Student: The target is a bacterial fluoroacetyl-CoA thioesterase: MVDFARYIPPDASAETQRRVSKAMSVNPPRRPGGEVLSTPALVLVMERTCVRACQRYLPPGFTTVGYHLDVRHLAPLRMGEVVRVRARLEALEGNKLTFQVEAFGPNGQKIGEGIHRRAIIPIKG

The starting antibody Fv is: VH: QVQLVESGPGRVKPSQTLSLTCTVSGDSVSRSTAFWNWIRQPAGKELEWIGRIFHGDITNYNPSLKSRVTISVDRSKNEFSLTLNSVTAADTAVYFCGRVQNENVLDYWGQGTLVTVSS VL: AIQMTQSPSTLSASVGDRVTITCRASQDIDEMLAWYQQKPGKAPKLLIYDASILASGVPTRFSGSGSGTEFTLTISSLQPDDFASYYCQQDFRYITFGRGTKVEIK

Modelled complex:
């Protein structure tokens, strides 16, 4: 068994920023200017931020797959605004990674938060 | 502020060993979340990643250079070094050191140092 | 290794032109792509990271887009300071650069 703790630091983290595009948006009122960041798009950015936090440390021949999300979408964010997402490694147990994730909008408003878990697997597995 | 400075001989004879050092200020070469990289660029040609070191001892090398490359850290001097064995004229290039951190990009580069391989 | 195919290799343009440079990854790299500007005799300078986020101090005429395997750098109105070489770089798995695009005065 590869000792993944040798590669992935206990303080592994990442931060990403995304401008909310039309593709990332929903418009429940169905009117001009009603586009806001969708929950699935927020969750996708959160997941990708967790990948970013660990991918570059992995030994050759390994990747990760996500298997758990527990996320709260706390506030809307308009199309054209920037979501800032932070992921922090909370635990590495065997081949399992647990991340704390937070998302912020303008002026530090919290947009969402949660937990994401990933398993380290062989690329040919 | 973070600064990286390459140093080493400007000229190396063919078949000899090229050795370069990158001196780091404003950060630690031992910091667990940073990657310390060497990149080179022959005159008028493309950037080529040579390799990196992190955690003070874990290395990854460009497969095309792997058999000839060693990257190491000197914690006491806060430096990391490149050794490239058996050089030829094809190894003539400007050599840069660089840091990768939170944005997964080379956010700080040294100024570059030209190494010429000639008799 | 992840190969980065950058096009065009050379581009002639005039001040005020809209310039578009593309970069294709040999596999899905999510949005883990950076763009650098390099002037002769200088180290590269980071322009864009995460495919679309401007680095600090970079003028807003620069923009990036794309995800997965296809990425674009756009300069909306070319300025004299923008005649330089541009490189894409993936950091999904190690580091691979595109071959560069030289933007020249027409």
């Amino acid at each position: 068994m590869v000792d993944f703790a040798r590669y992935i630091p206990p303080d592994a983290s990442a931060e990403t920023q995304r401008r909310v595009s039309k593709a990332m948006s929903v418009n429940p009122p169905r009117r001009p200017g009603g586009e806001v960041l969708s929950t699935p798009a927020l969750v996708l950015v959160m997941e990708r931020t967790c990948v970013r936090a660990c991918q570059r440390y992995l030994p050759p021949g390994f990747t990760t797959v996500g298997y758990h999300l527990d996320v709260r979408h706390l506030a809307p964010l308009r199309m054209g605004e920037v979501v800032r997402v932070r992921a922090r490694l909370e635990a590495l147990e065997g081949n399992k990674l647990t991340f704390q994730v937070e998302a912020f909008g303008p002026n530090g408003q919290k947009i969402g938060e949660g937990i994401h878990r990933r398993a380290i697997i062989p690329i040919k597995g | 502020q973070v600064q990286l400075v390459e140093s080493g001989p400007g000229r190396v004879k063919p078949s000899q060993t090229l050795s370069l050092t990158c001196t780091v200020s404003g950060d630690s070469v031992s910091r667990s979340t940073a990657f310390w990289n060497w990149i080179r660029q022959p005159a008028g040609k493309e950037l080529e990643w040579i390799g990196r070191i992190f955690h003070g001892d874990i290395t990854n090398y460009n497969p095309s250079l792997k058999s000839r490359v060693t990257i190491s850290v000197d914690r006491s001097k806060n430096e990391f070094s490149l050794t490239l064995n058996s050089v030829t004229a094809a190894d003539t290039a400007v050599y840069f050191c660089g840091r990768v951190q939170n944005e997964n990009v080379l956010d700080y580069w040294g100024q570059g140092t030209l190494v010429t391989v000639s008799s | 290794a992840i190969q980065m195919t950058q096009s065009p290799s050379t581009l002639s343009a005039s001040v005020g032109d809209r310039v578009t440079i593309t970069c294709r990854a040999s596999q899905d790299i999510d949005e883990m792509l950076a763009w650098y500007q390099q002037k002769p005799g200088k180290a590269p300078k980071l322009l864009i990271y995460d495919a679309s986020i401007l680095a600090s101090g970079v003028p807003t005429r620069f923009s990036g887009s794309g995800s997965g395997t296809e990425f674009t750098l756009t300069i909306s109105s070319l300025q004299p300071d923008d005649f330089a070489s541009y490189y894409c770089q993936q950091d999904f798995r190690y580091i691979t650069f595109g071959r560069g695009t030289k933007v020249e005065i027409k």

Where do they meet?

Tutor: All structures and outcomes here are predictions, untested by experiment. With each chain numbered sequentially, the heavy chain covers target Tyr7, Pro9, Arg56 and Tyr57, while light-chain acids face target Arg18, Arg48 and Arg52. Each mutant is compared with its parent, the best design so far.

Student: What does heavy-chain Ser32→Thr/Gln101→Glu do?

Tutor: It ranks about the same, so the parent stays. Threonine loses serine's packing against target Pro9 and hydrogen bond to target Asp11. Glutamate preserves the bond to target Arg56, made through the antibody's backbone.

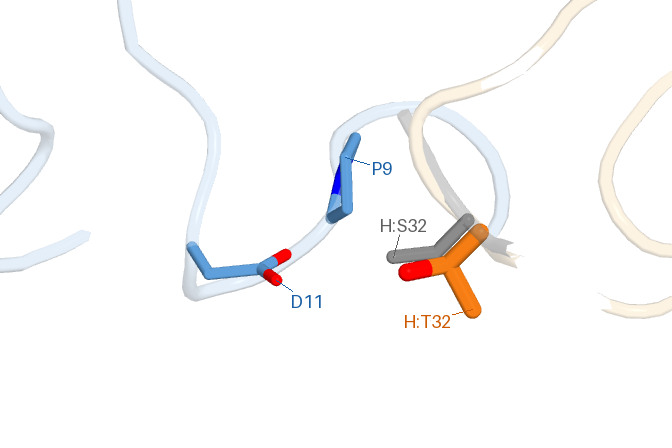
Heavy-chain Ser32→Thr, old side chain gray and new orange, with target Pro9 and Asp11 in blue. The close-ups each come from a single predicted structure, whose polar contacts are dashed; only those that persist from model to model count as bonds in the text.

Student: And heavy-chain Arg52→Asp/Phe54→Ile?

Tutor: Predicted binding is far weaker. The arginine bonded to target Arg56's backbone, and the phenylalanine lay against target Tyr57. Either loss could matter, but the mutant cannot be placed reliably.

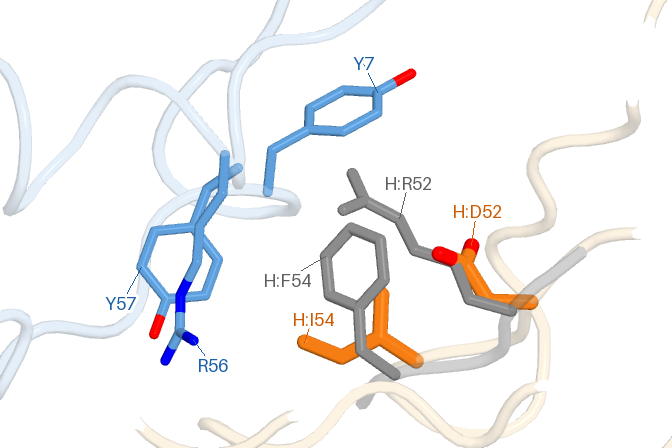
Heavy-chain Arg52→Asp/Phe54→Ile with target Tyr7, Arg56 and Tyr57.

Student: Heavy-chain Phe35→Tyr/Asn104→Asp?

Tutor: It ranks far lower. In the parent, phenylalanine touches target Arg56 and Tyr57, and asparagine hydrogen-bonds to that arginine. The chemical changes are modest, and without a dependable structure the cause is unclear.

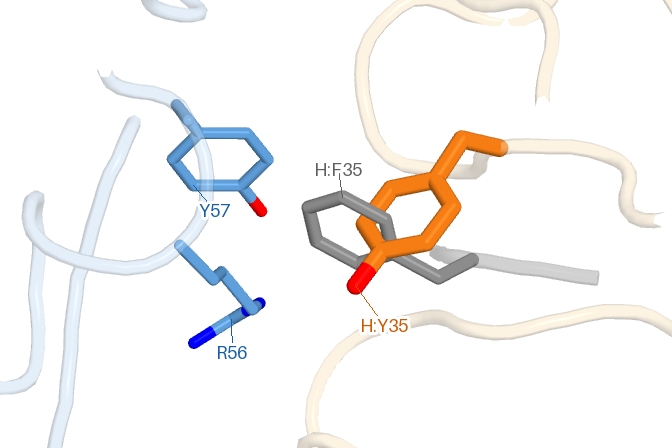
Heavy-chain Phe35→Tyr with target Arg56 and Tyr57.

Student: What about heavy-chain Phe35→Glu with light-chain Tyr49→Arg?

Tutor: The predicted effect is neutral. Glutamate retains the ring's packing partners and adds a salt bridge to target Arg56, while arginine loses tyrosine's hydrogen bond to target Gln17. Gains and losses may cancel.

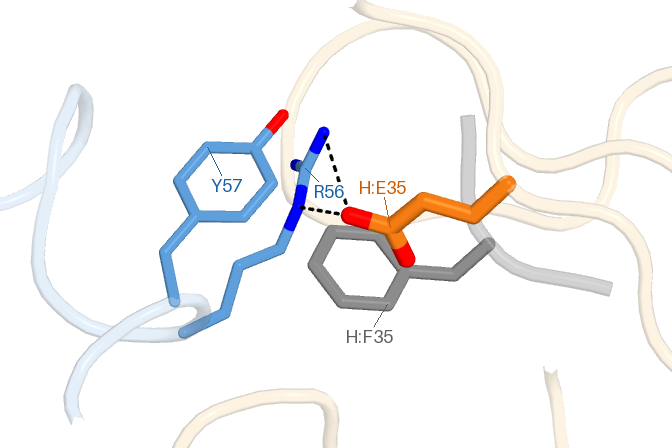
Heavy-chain Phe35→Glu with target Arg56 and Tyr57.

Student: Light-chain Ile53→His/Arg93→Ile?

Tutor: The ranking hardly moves. Histidine still rests on target Gln17. Arginine's bonds to the backbone of target Pro59 and Phe62 disappear, suggesting they are dispensable.

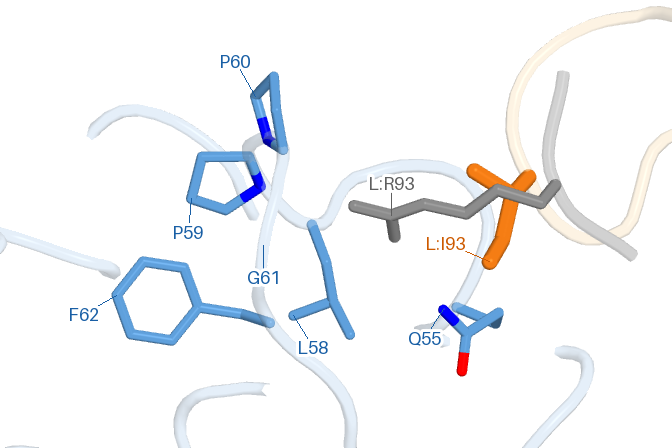
Light-chain Arg93→Ile with target Gln55, Pro59 and Phe62.

Student: Light-chain Asp30→Ala/Tyr94→Trp?

Tutor: Expected binding is similar, so the starting design remains the parent. Alanine gives up a salt bridge to target Arg48, perhaps offset by the larger tryptophan settling against target Pro60.

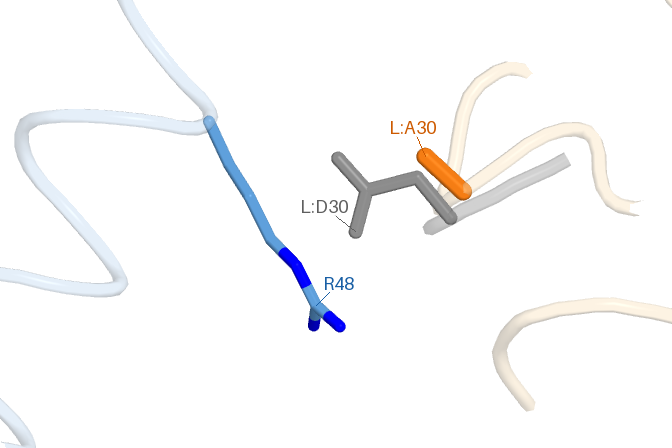
Light-chain Asp30→Ala with target Arg48.

Student: How does heavy-chain Asn102→Pro with light-chain Glu31→Gln fare?

Tutor: It is predicted to bind more tightly and becomes the parent. Proline's backbone bonds to target Arg56, which asparagine only grazed, and light-chain Asp91 gains a salt bridge there. Glutamine trades salt bridges with target Arg18 and Arg48 for a hydrogen bond to the former. Proline may steady the loop, though neither substitution is isolated.

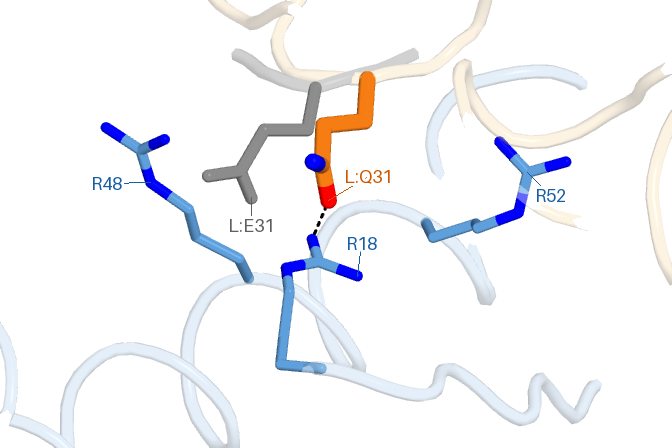
Light-chain Glu31→Gln with target Arg18, Arg48 and Arg52.

Student: Heavy-chain Ile58→Tyr with light-chain Asp50→Tyr?

Tutor: That is computed to be unfavorable. The heavy-chain tyrosine keeps contact with target Arg6 and Tyr7. The light-chain tyrosine replaces a salt bridge to target Arg52 with packing, plausibly a poor exchange.

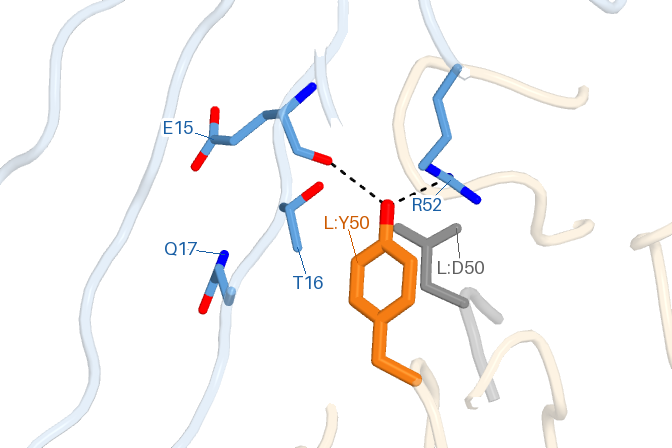
Light-chain Asp50→Tyr with target Thr16 and Arg52.

Student: Heavy-chain Gln101→Tyr with light-chain Gln31→Asp?

Tutor: It ranks level with the parent and is not kept. Aspartate pairs with target Arg18 and Arg52, but light-chain Asp30 loses its bridge to target Arg48, and heavy-chain positions 101 and 102 lose their backbone bonds to target Arg56.

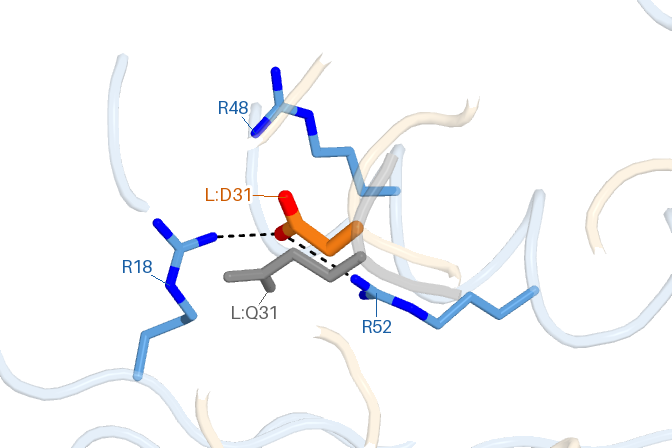
Light-chain Gln31→Asp with target Arg18, Arg48 and Arg52.

Student: Heavy-chain Phe35→Glu, now with light-chain Met32→Leu?

Tutor: A much weaker binder is expected. The antibody shifts, and glutamate bridges to target Arg56 but loses target Tyr57. Leucine touches target Arg52 without methionine's reach to target Gln55 and Arg56.

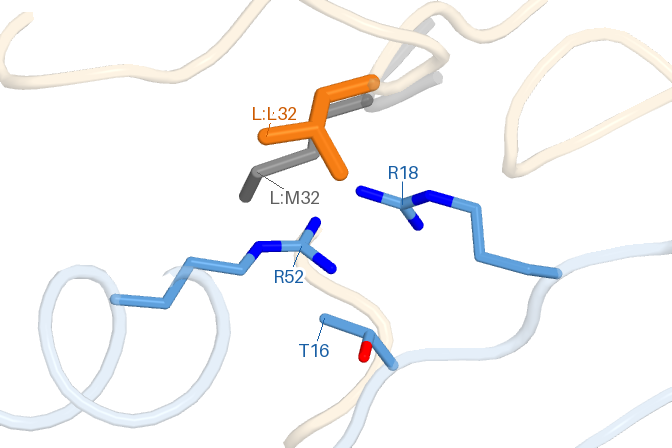
Light-chain Met32→Leu with target Thr16, Arg18 and Arg52, the parent overlaid on the new pose.

Student: Light-chain Asp30→Gly/Asp91→Tyr?

Tutor: The predicted effect is strongly negative, and no reliable arrangement emerges. These acids paired with target Arg48 and Arg56, respectively. Since alanine was tolerated at light-chain 30, suspicion falls on the bulky tyrosine, although glycine could also loosen its loop.

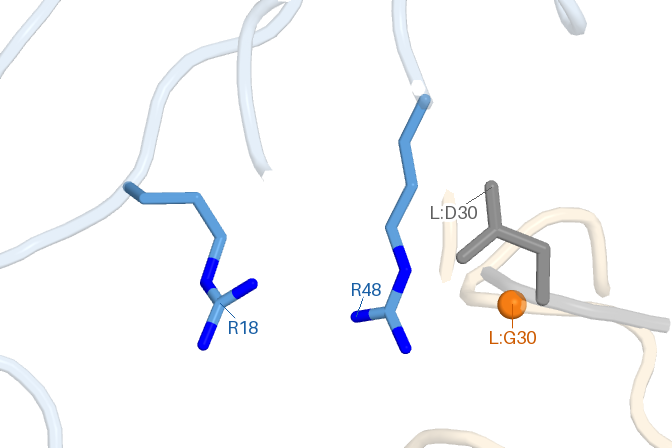
Light-chain Asp30→Gly with target Arg18 and Arg48.

Student: What happens with heavy-chain Gly56→Arg/Ile58→Val?

Tutor: It ranks higher, and both substitutions carry forward. Arginine lies against target Arg6, where glycine made no lasting contact, and valine still touches target Arg6 and Tyr7. Extra packing may help, but with two positive charges meeting, the contacts explain this only partly.

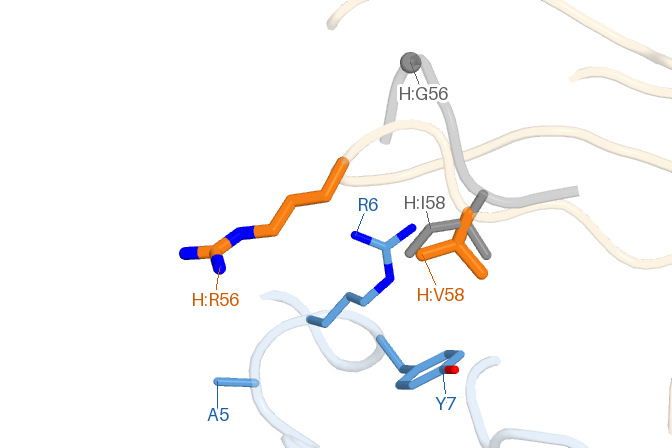
Heavy-chain Gly56→Arg/Ile58→Val with target Ala5, Arg6 and Tyr7.

Student: Light-chain Asp50→Lys/Phe92→Ala?

Tutor: This mutant is predicted to bind more weakly. Lysine reaches target Glu15's backbone but cannot replace the salt bridge to target Arg52. Alanine also surrenders most of phenylalanine's contact with target Gln55.

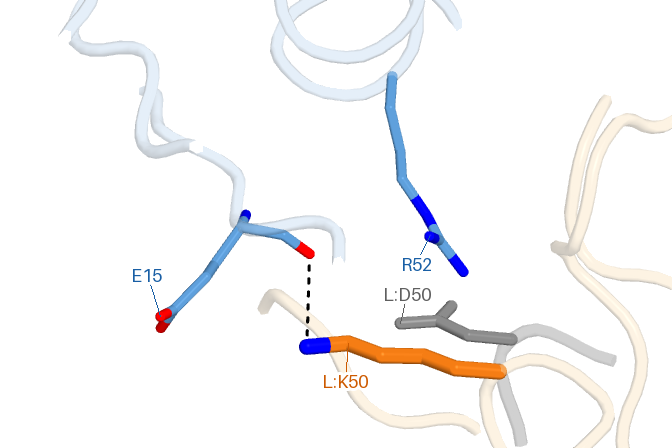
Light-chain Asp50→Lys with target Glu15 and Arg52.

Student: Heavy-chain His55→Tyr with light-chain Met32→Glu?

Tutor: The pair is computed to be favorable and joins the parent. Tyrosine drops histidine's bond to target Ala5 but extends its packing from target Tyr7 and Pro9 to Ile8 and Tyr57. Glutamate turns packing against target Arg52 into a salt bridge. Both seem well matched: a larger ring on a greasy patch, and an acid beside arginine.

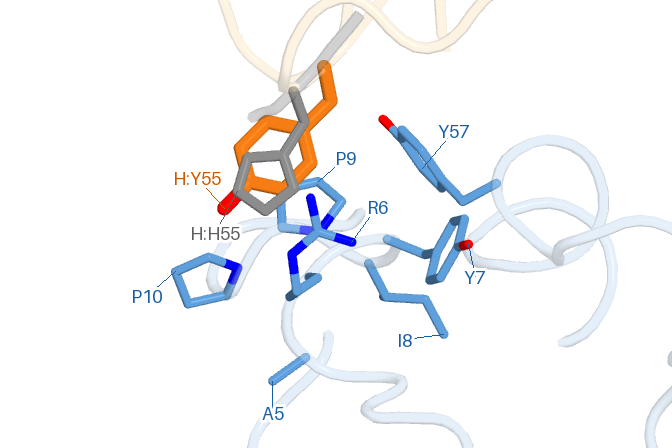
Heavy-chain His55→Tyr with target Tyr7, Ile8, Pro9 and Tyr57.

Student: Heavy-chain Gln101→Gly/Glu103→Lys?

Tutor: It is expected to be a stronger binder and becomes the parent. Glutamate sat near target Glu15, so lysine packing there probably relieves repulsion. Glycine's backbone bonds to target Arg56, a contact glutamine no longer made, and heavy-chain Pro102 gains a backbone bond with target Glu15. Light-chain Asp91 loses its salt bridge, which therefore seems nonessential.

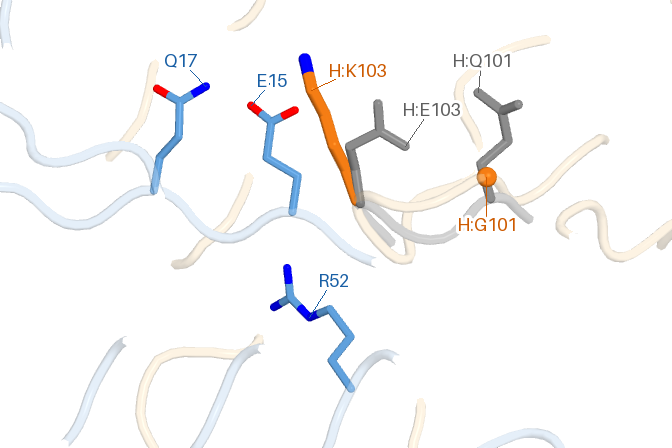
Heavy-chain Gln101→Gly/Glu103→Lys with target Glu15, Gln17 and Arg52.

Student: Heavy-chain Ser32→Leu/Phe35→Glu?

Tutor: It ranks much lower. Leucine loses serine's hydrogen bonds to target Asp11 and Tyr57, while glutamate bridges to target Arg56 but leaves target Tyr57. The one neutral mutant with this glutamate kept that tyrosine contact, hinting that it matters, though the accompanying substitutions differ.

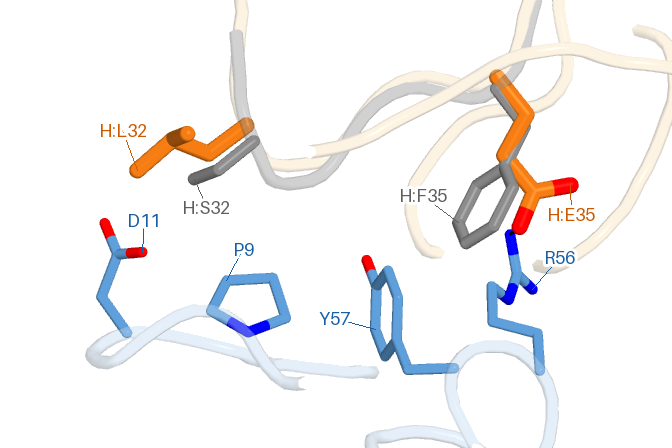
Heavy-chain Ser32→Leu/Phe35→Glu with target Pro9, Asp11, Arg56 and Tyr57.

Student: Heavy-chain Tyr55→Ile with light-chain Asp50→Phe?

Tutor: Far weaker binding is predicted. Isoleucine misses target Ile8 and Tyr57. Phenylalanine offers only packing where aspartate bridged target Arg18 and Arg52 and bonded to target Gln17's backbone.

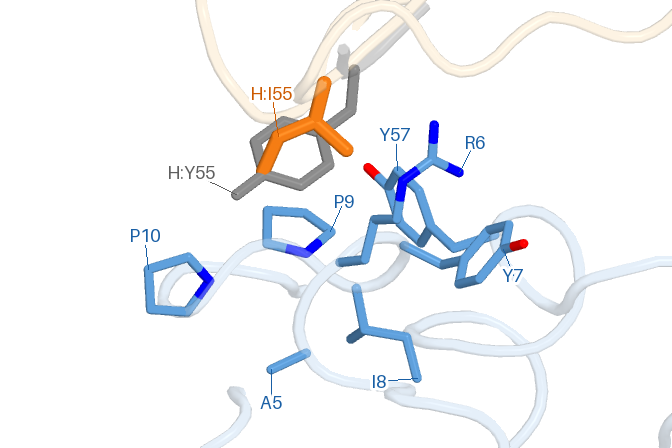
Heavy-chain Tyr55→Ile with target Tyr7, Ile8, Pro9 and Tyr57.

Student: Which design is best overall?

Tutor: It combines heavy-chain His55→Tyr/Gly56→Arg/Ile58→Val/Gln101→Gly/Asn102→Pro/Glu103→Lys with light-chain Glu31→Gln/Met32→Glu. It ranks far higher than the start, with a confidently predicted interface: VH: QVQLVESGPGRVKPSQTLSLTCTVSGDSVSRSTAFWNWIRQPAGKELEWIGRIFYRDVTNYNPSLKSRVTISVDRSKNEFSLTLNSVTAADTAVYFCGRVGPKNVLDYWGQGTLVTVSS VL: AIQMTQSPSTLSASVGDRVTITCRASQDIDQELAWYQQKPGKAPKLLIYDASILASGVPTRFSGSGSGTEFTLTISSLQPDDFASYYCQQDFRYITFGRGTKVEIK

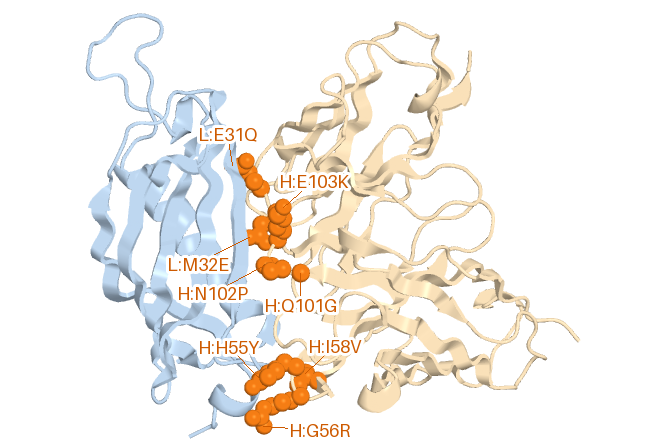
The final complex, target pale blue and binder pale orange, with substituted side chains as orange spheres.

Student: So what does this target want?

Tutor: The predictions favor acids at light-chain 32 and 50, facing target Arg52 and, for the latter, Arg18. They favor aromatic rings at heavy-chain 35, 54 and 55 around target Tyr57, with a small hydrogen-bonding serine at heavy-chain 32. At heavy-chain 101 to 103, glycine, proline and lysine offer backbone bonds and a positive charge beside target Glu15.

Substitutions came in pairs, so individual credit is inferred. Still, the predictions argue against replacing light-chain Asp50, putting bulk at light-chain 91, or giving up packing on target Tyr57, even for a new salt bridge.